Biochemist: What are the two sequences?

Structural biologist: The target is a VOC family protein from Gammaproteobacteria, possibly a single domain of it: MRTDTMLFARDVVATSRWYQDFLGMQSGHGGSEFEMLMDGDTLLLELHEIDADHNHGVSTTTPLGHGVLVFVHVDDPRAALGRARELGIEVLSDLQYNEQANMTEFTVRDPNGYAICICKSHWT

The starting binder is an antibody Fv: VH: EVQLVESGGGLVKPGGSLKLSCAASGFTFSKRSMSWVRQTPEKRLEWVAMILFVGNRKYYPDSVKGRFTISRDNAKNTLYLQMSSLRSEDTAMYYCARKIGQRTFDYWGQGTLVTVSA VL: DIQMTQSPASQSASLGESVTITCLASQTIDDFLAWYQQKPGKSPQLLIYAASKLLDGVPSRFSGSGSGTKFSFKISSLQAEDFVSYYCQQSYSDTLTFGGGTKLEIK

Computed backbone of the complex, before any changes:
Amino acid sequence: MRTDTMLFARDVVATSRWYQDFLGMQSGHGGSEFEMLMDGDTLLLELHEIDADHNHGVSTTTPLGHGVLVFVHVDDPRAALGRARELGIEVLSDLQYNEQANMTEFTVRDPNGYAICICKSHWT
Amino acid sequence: EVQLVESGGGLVKPGGSLKLSCAASGFTFSKRSMSWVRQTPEKRLEWVAMILFVGNRKYYPDSVKGRFTISRDNAKNTLYLQMSSLRSEDTAMYYCARKIGQRTFDYWGQGTLVTVSA
Amino acid sequence: DIQMTQSPASQSASLGESVTITCLASQTIDDFLAWYQQKPGKSPQLLIYAASKLLDGVPSRFSGSGSGTKFSFKISSLQAEDFVSYYCQQSYSDTLTFGGGTKLEIK
Repeated sequence: MRTDTMLFARDVVATSRWYQDFLGMQSGHGGSEFEMLMDGDTLLLELHEIDADHNHGVSTTTPLGHGVLVFVHVDDPRAALGRARELGIEVLSDLQYNEQANMTEFTVRDPNGYAICICKSHWT
Repeated sequence: EVQLVESGGGLVKPGGSLKLSCAASGFTFSKRSMSWVRQTPEKRLEWVAMILFVGNRKYYPDSVKGRFTISRDNAKNTLYLQMSSLRSEDTAMYYCARKIGQRTFDYWGQGTLVTVSA
Repeated sequence: DIQMTQSPASQSASLGESVTITCLASQTIDDFLAWYQQKPGKSPQLLIYAASKLLDGVPSRFSGSGSGTKFSFKISSLQAEDFVSYYCQQSYSDTLTFGGGTKLEIK
């Protein structure tokens, strides 16, 4: 069993570029309707345009980003935070050590309102 | 090395059916989206089907929708195109193609010829 | 469907010259444009994606530019093996479409 995550986006092309510029993900599909964001051959996230007829029962009238937190595990959270600041990305929670999870992490808002936690686990 | 080998082309009458196969090797087939692209006798390239590696998502242009079905067998590393209700305008060389990035195709097979003639 | 108007349909040139091929899209396709080369009797080969990015191993004499609706493909210092056919392809919409092709012939 495994899960795949699809986020709805008002602008799939612009949202895909945001993840590519910020986190180094690669486009695996492209176009205005659908995207697969990749790390090499591994699927990380899917993006889909908002289409009232094909939203799989997901509401299109509530603000996006509600009730979801996406974790992205990276090698260097400090470098990622530097890149977020260079790109003018909204930081929701600054870089901190989460003792309970043994992680260094920070959280940003994506272009559609989703909270994205950039993190690295420690093994000391 | 990446290899894509099409088979199953031939001569059929209008209204007939034909199933094309594409044997893939040299890459992890189950991790790649695949497509069929055809080239008409006038040398025009036409995209005819795509299947994503994430399950059942399939795409077709209106010209073949309802008549062609793309499918895959990941255990056999094989892509298929089931064609039915064939018309003379379906006459073409049919290529199996591997998708990269922005739905462009980095590897193509040598093609299999389909001729639809009364 | 997005129409791709490729011009010219054919072009004659000499070794060492430069040529430019154009594709016009019927609506914006951002930078979702690819260029393919097709040698006689062979399948197409991808040269350029994202309008301007060369696939690894493609000679630097090939280049692409443009965004939105107008795109250019240029070959500098033509070699004998370059006198073949070229196609553009858009991938902005779910329905992929190709240009009509350009046959490059040695003068």

HC and LC mark the binder's heavy and light chains, each numbered sequentially rather than by an antibody scheme. The structures are computed, and every effect on binding is a prediction drawn from the modelled interface, not a measurement.

Biochemist: What does the site look like?

Structural biologist: A target loop runs from S27 to E33. Around it lie helical V13 and R17, strand residues M6, F34, M36, M38, L43, E46 and H48, and loop residues D4 and D41. We compare each step with the reference, the best design up to that point.

Biochemist: The first mutation is LC F32N, in CDR-L1. What happens?

Structural biologist: It is predicted to be damaging. LC F32 rests against target V13, G30 and G31, and with asparagine the binder cannot be placed reliably. Glycines leave the backbone exposed for a flat ring to cover, and a small polar amide is probably a poor substitute.

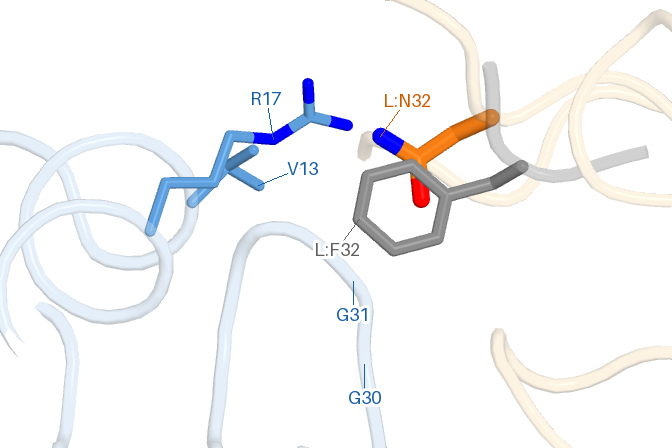
LC F32N near target V13, R17, G30 and G31, with the old side chain in gray, the new one in orange and target residues in blue. Throughout, dashed lines are the polar contacts of just the one model drawn; the text counts only contacts that most of the models share.

Biochemist: What about HC R57M, in CDR-H2?

Structural biologist: That is predicted to be tolerated, with no real gain, so the reference stays. Methionine lies against target F34 as arginine does, and HC V54 picks up a contact with target L43. The positive charge seems dispensable in this design.

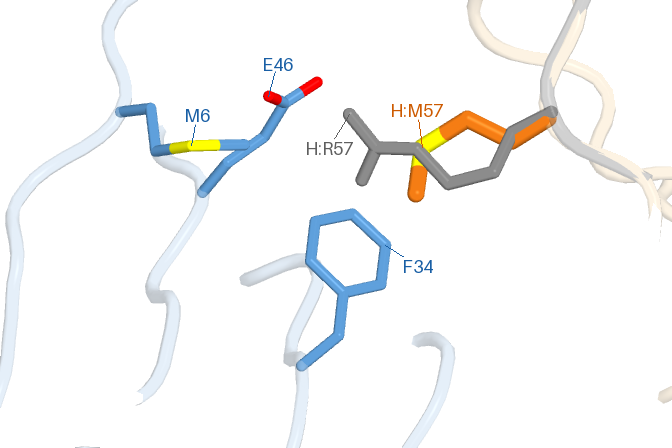
HC R57M with target M6, F34 and E46.

Biochemist: And HC F53L, in the same loop?

Structural biologist: The mutation is computed to be unfavorable. HC F53 sits on a hydrophobic patch formed by target M36, M38 and L43, and the leucine variant has no dependable binding mode. Methionine sulfurs interact well with aromatic rings, so being nonpolar may not be enough here.

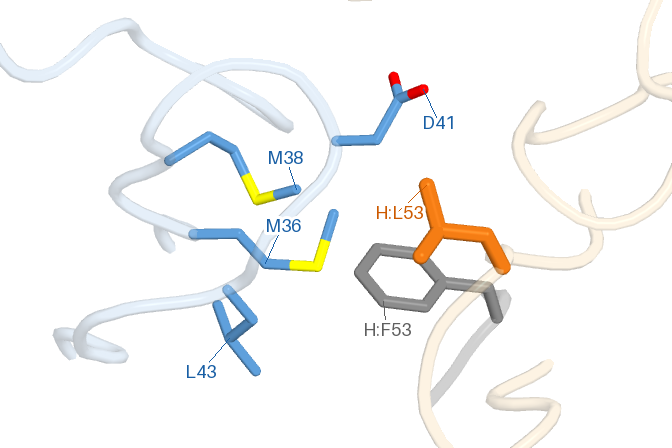
HC F53L with target M36, M38, D41 and L43.

Biochemist: How does HC L52M + LC F32W fare?

Structural biologist: The pair is predicted to be severely damaging. In the reference, HC L52 meets target F34, and LC F32 covers V13 and the glycines. The variant's placement is too uncertain to describe new contacts. Tryptophan could be too bulky, or methionine too flexible, but this step cannot separate them.

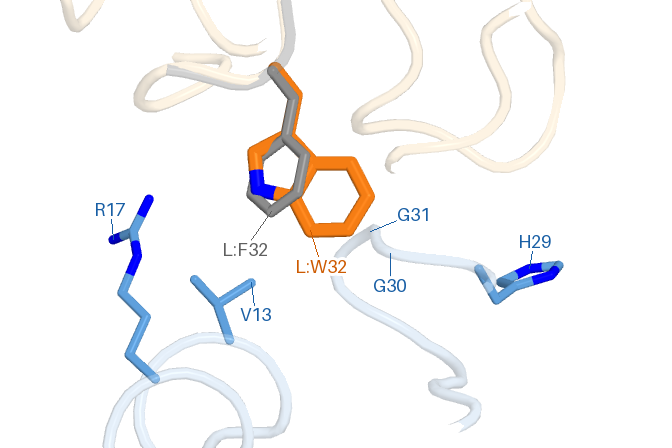
LC F32W, laid onto the earlier design's pose, with target V13, R17, H29, G30 and G31.

Biochemist: What does HC R103Y do in CDR-H3?

Structural biologist: It is computed to be strongly unfavorable. HC R103 lies along target H29, hydrogen bonds to its backbone and side chain, and also bonds to the G30 backbone. With tyrosine, no trustworthy complex emerges. A broad, rigid ring may not fit so close to the target loop.

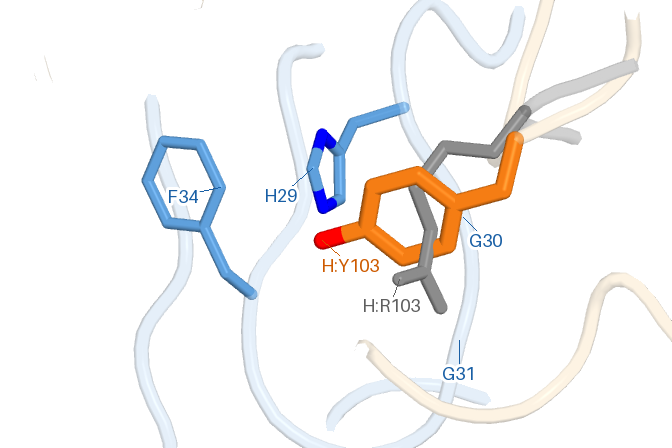
HC R103Y, laid onto the earlier design's pose, with target H29, G30, G31 and F34.

Biochemist: Back in CDR-H2, what comes of HC R57I?

Structural biologist: This one is computed to be neutral and is not kept. Isoleucine only grazes target F34, while HC V54 again reaches target L43. Close packing from position 57 apparently matters little to the prediction.

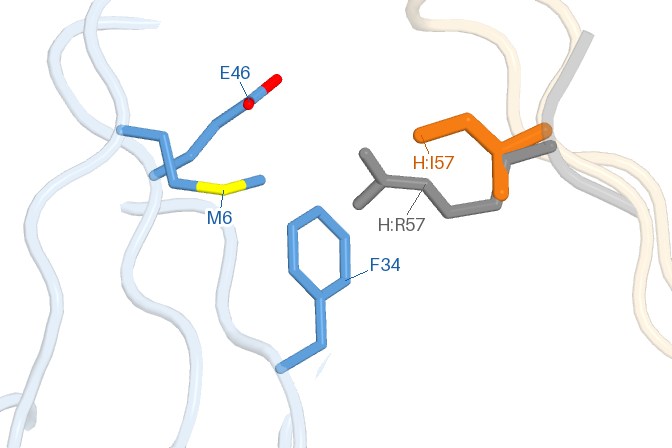
HC R57I with target M6, F34 and E46.

Biochemist: And LC D31E, in CDR-L1?

Structural biologist: It is predicted to be damaging. LC D31 forms a salt bridge with target R17, and with glutamate the docking becomes uncertain. The charge is unchanged, so the extra methylene may misplace the carboxylate or disturb the loop, though no contacts are available to confirm that.

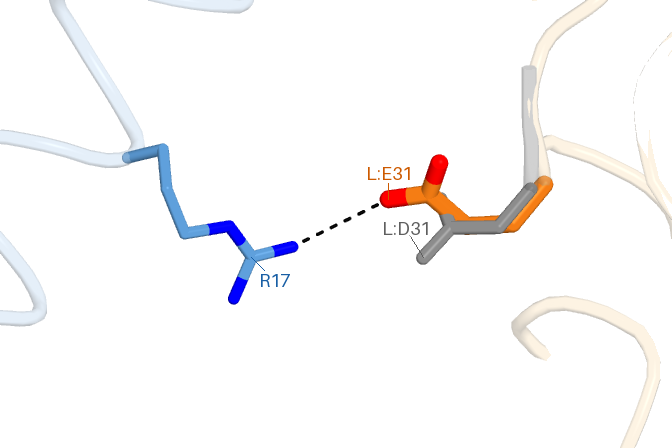
LC D31E with target R17.

Biochemist: What is the call on HC K31R, in CDR-H1?

Structural biologist: Arginine is predicted to be tolerated, leaving the reference unchanged. Both long, basic side chains lean on target D41. The contact between HC V54 and target L43 appears here too, so it is not specific to mutations at position 57.

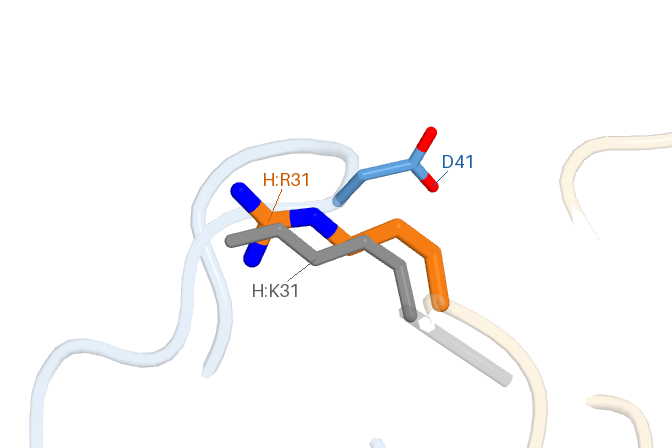
HC K31R with target D41.

Biochemist: How about HC G101P + LC S93K, in the CDR3 loops?

Structural biologist: Together they are computed to be favorable, and both enter the reference. HC G101 only skims target S27 through G30, whereas proline settles against S27. LC S93 hardly reaches target E33, whereas lysine lies along it. Proline may stiffen CDR-H3, and lysine may ease the repulsion between target E33 and nearby LC D94. Neither is tested alone, so the credit belongs to the pair.

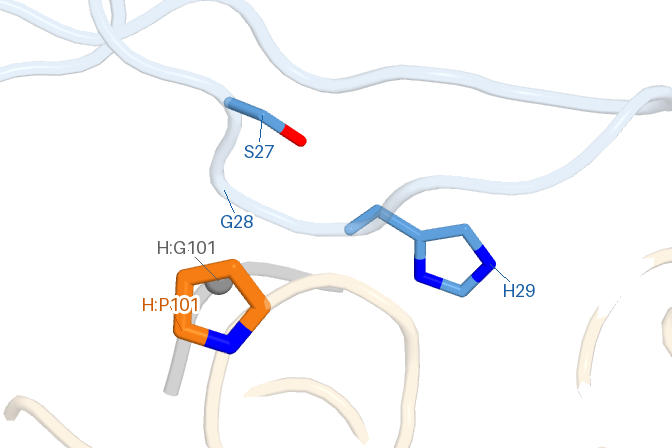
HC G101P with target S27, G28 and H29.

Biochemist: On that background, what does HC R57D + LC Y92N give?

Structural biologist: The combination is computed to be unfavorable, so it is dropped. In this reference HC R57 touches target F34 and also forms a salt bridge with E46. Aspartate holds no lasting contact and brings negative charge toward an acidic area. LC N92 keeps the backbone hydrogen bonds to target S32 and adds side-chain ones, but loses tyrosine's packing there. LC D94 also gains a hydrogen bond to target H29. Either mutation could be responsible, and the added bonds evidently do not compensate.

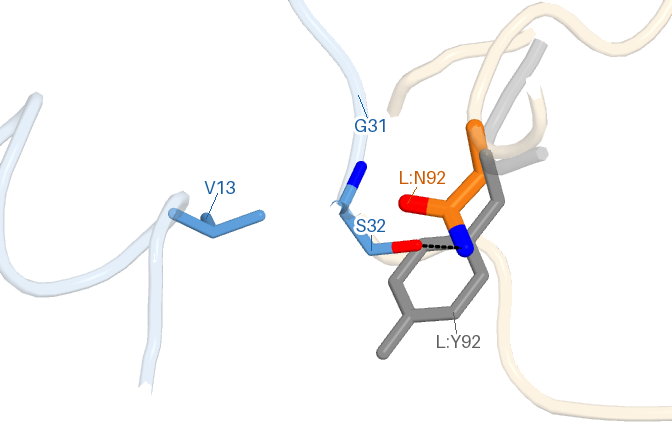
LC Y92N with target V13, G31 and S32.

Biochemist: What happens with HC G55R, in CDR-H2?

Structural biologist: It is predicted to be advantageous and is carried forward. The glycine has no consistent contact with the target, but arginine reaches D4 and E46 and forms salt bridges with them. Its long side chain and broad guanidinium group suit neighboring carboxylates, which probably explains the gain.

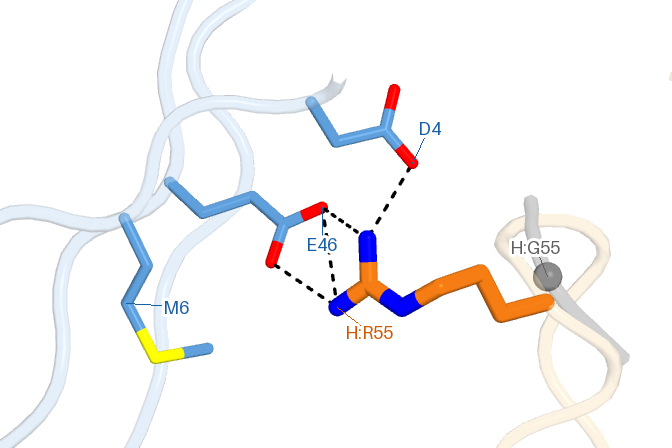
HC G55R with target D4, M6 and E46.

Biochemist: And LC F32L, in CDR-L1?

Structural biologist: Leucine is computed to be highly unfavorable. It keeps the contact with target G31 but gives up V13 and G30. The losses spread, as HC R103 loses a hydrogen bond to target H29 and LC D30 its salt bridge to R17. Taken with the asparagine result, this suggests that the phenyl ring helps seat both chains against the target. We keep phenylalanine.

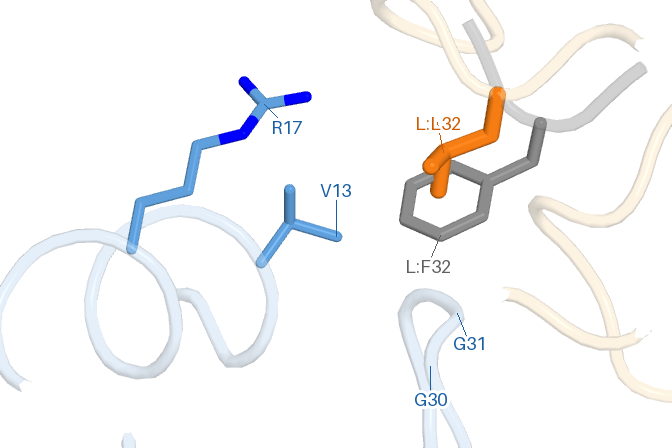
LC F32L with target V13, R17, G30 and G31.

Biochemist: What about its neighbors, with LC D30Q + LC D31Y?

Structural biologist: The double mutation is predicted to be tolerated, but it does not displace the reference. Both aspartates give up their salt bridges to target R17. LC Q30 instead contacts target V13, LC Y31 brushes V13 and R17, and HC P101 gains contact with target G28. The new packing may offset the lost charge pairs. So the damage predicted for LC D31E cannot simply mean that a salt bridge is essential there.

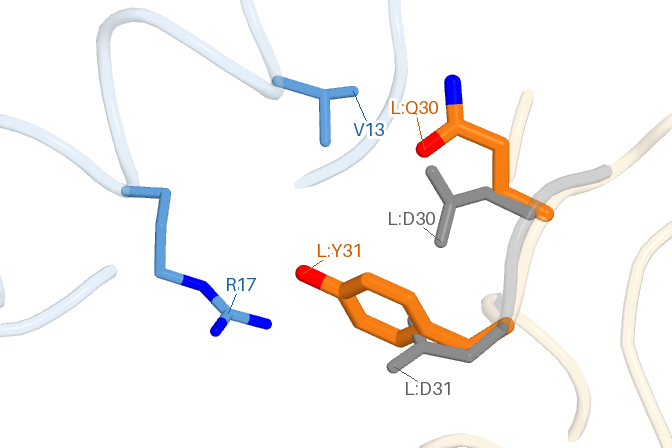
LC D30Q + LC D31Y with target V13 and R17.

Biochemist: How does HC R103T turn out, in CDR-H3?

Structural biologist: It is computed to be favorable and joins the reference. Threonine gives up arginine's packing against target H29 and its bond to G30. It keeps the main-chain hydrogen bond with H29, and its side chain bonds to that residue's backbone and ring. Meanwhile HC M50 and HC K99 close in on H29, with the lysine adding a hydrogen bond. A small polar residue seems to leave room for its neighbors, which would also fit the result with bulky tyrosine.

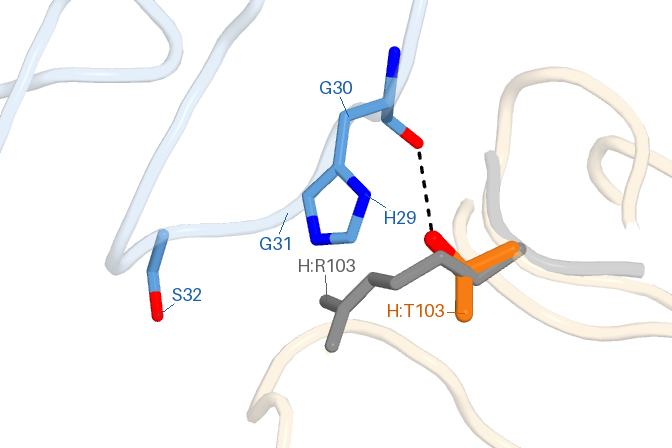
HC R103T with target H29, G30, G31 and S32.

Biochemist: And HC L52F, in CDR-H2?

Structural biologist: That mutation is predicted to be damaging, so leucine stays. Phenylalanine touches target H29 and F34, just as leucine does in this reference. However, HC M50 loses its contact with H29, and LC D94 no longer packs against target E33. The larger ring may push the surrounding interface apart.

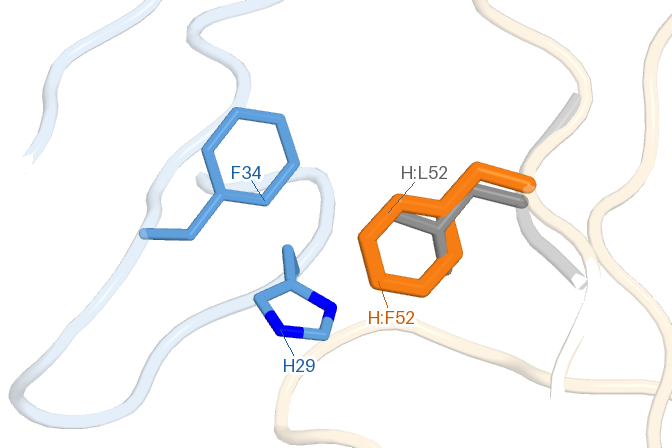
HC L52F with target H29 and F34.

Biochemist: Which design comes out best overall?

Structural biologist: The one carrying HC G55R + HC G101P + HC R103T + LC S93K. Its interface is modelled with confidence, and its predicted binding is far better than that of the starting design.

Its sequence is: VH: EVQLVESGGGLVKPGGSLKLSCAASGFTFSKRSMSWVRQTPEKRLEWVAMILFVRNRKYYPDSVKGRFTISRDNAKNTLYLQMSSLRSEDTAMYYCARKIPQTTFDYWGQGTLVTVSA VL: DIQMTQSPASQSASLGESVTITCLASQTIDDFLAWYQQKPGKSPQLLIYAASKLLDGVPSRFSGSGSGTKFSFKISSLQAEDFVSYYCQQSYKDTLTFGGGTKLEIK

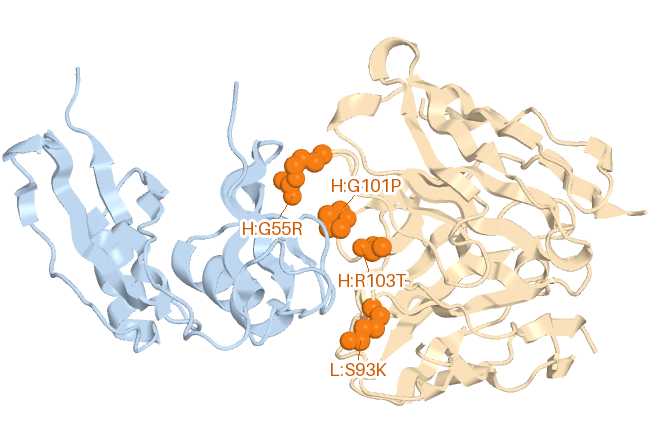
The whole final complex, with the target in pale blue, the binder in pale orange and the side chains that differ from the start as orange spheres.

Biochemist: So what does this target want from a binder?

Structural biologist: The predictions favor a close fit around the target loop, especially H29. That means a small hydrogen-bonding residue such as threonine at HC 103, with HC M50, L52 and K99 gathered around the histidine. HC P101 and LC K93, favored as a pair, meet the two ends of that loop, while LC Y92 holds target S32 through backbone hydrogen bonds and packing.

On either side, they favor phenylalanine, at LC 32 over target V13, G30 and G31, and at HC 53 on the methionine patch. Arginine at HC 55 complements target D4 and E46. There is more latitude at HC 57, which accepts methionine or isoleucine in the starting design, at HC 31, which takes either lysine or arginine, and at LC 30 and 31, where glutamine and tyrosine together can replace the acids facing target R17.

The predictions argue against shrinking either phenylalanine, placing aromatic rings at HC 52 or 103, and lengthening LC D31 to glutamate. HC L52M + LC F32W and HC R57D + LC Y92N are also disfavored, though only as pairs. Even a conservative swap can be costly in these models when the existing side chain's shape seems to support the contacts around it.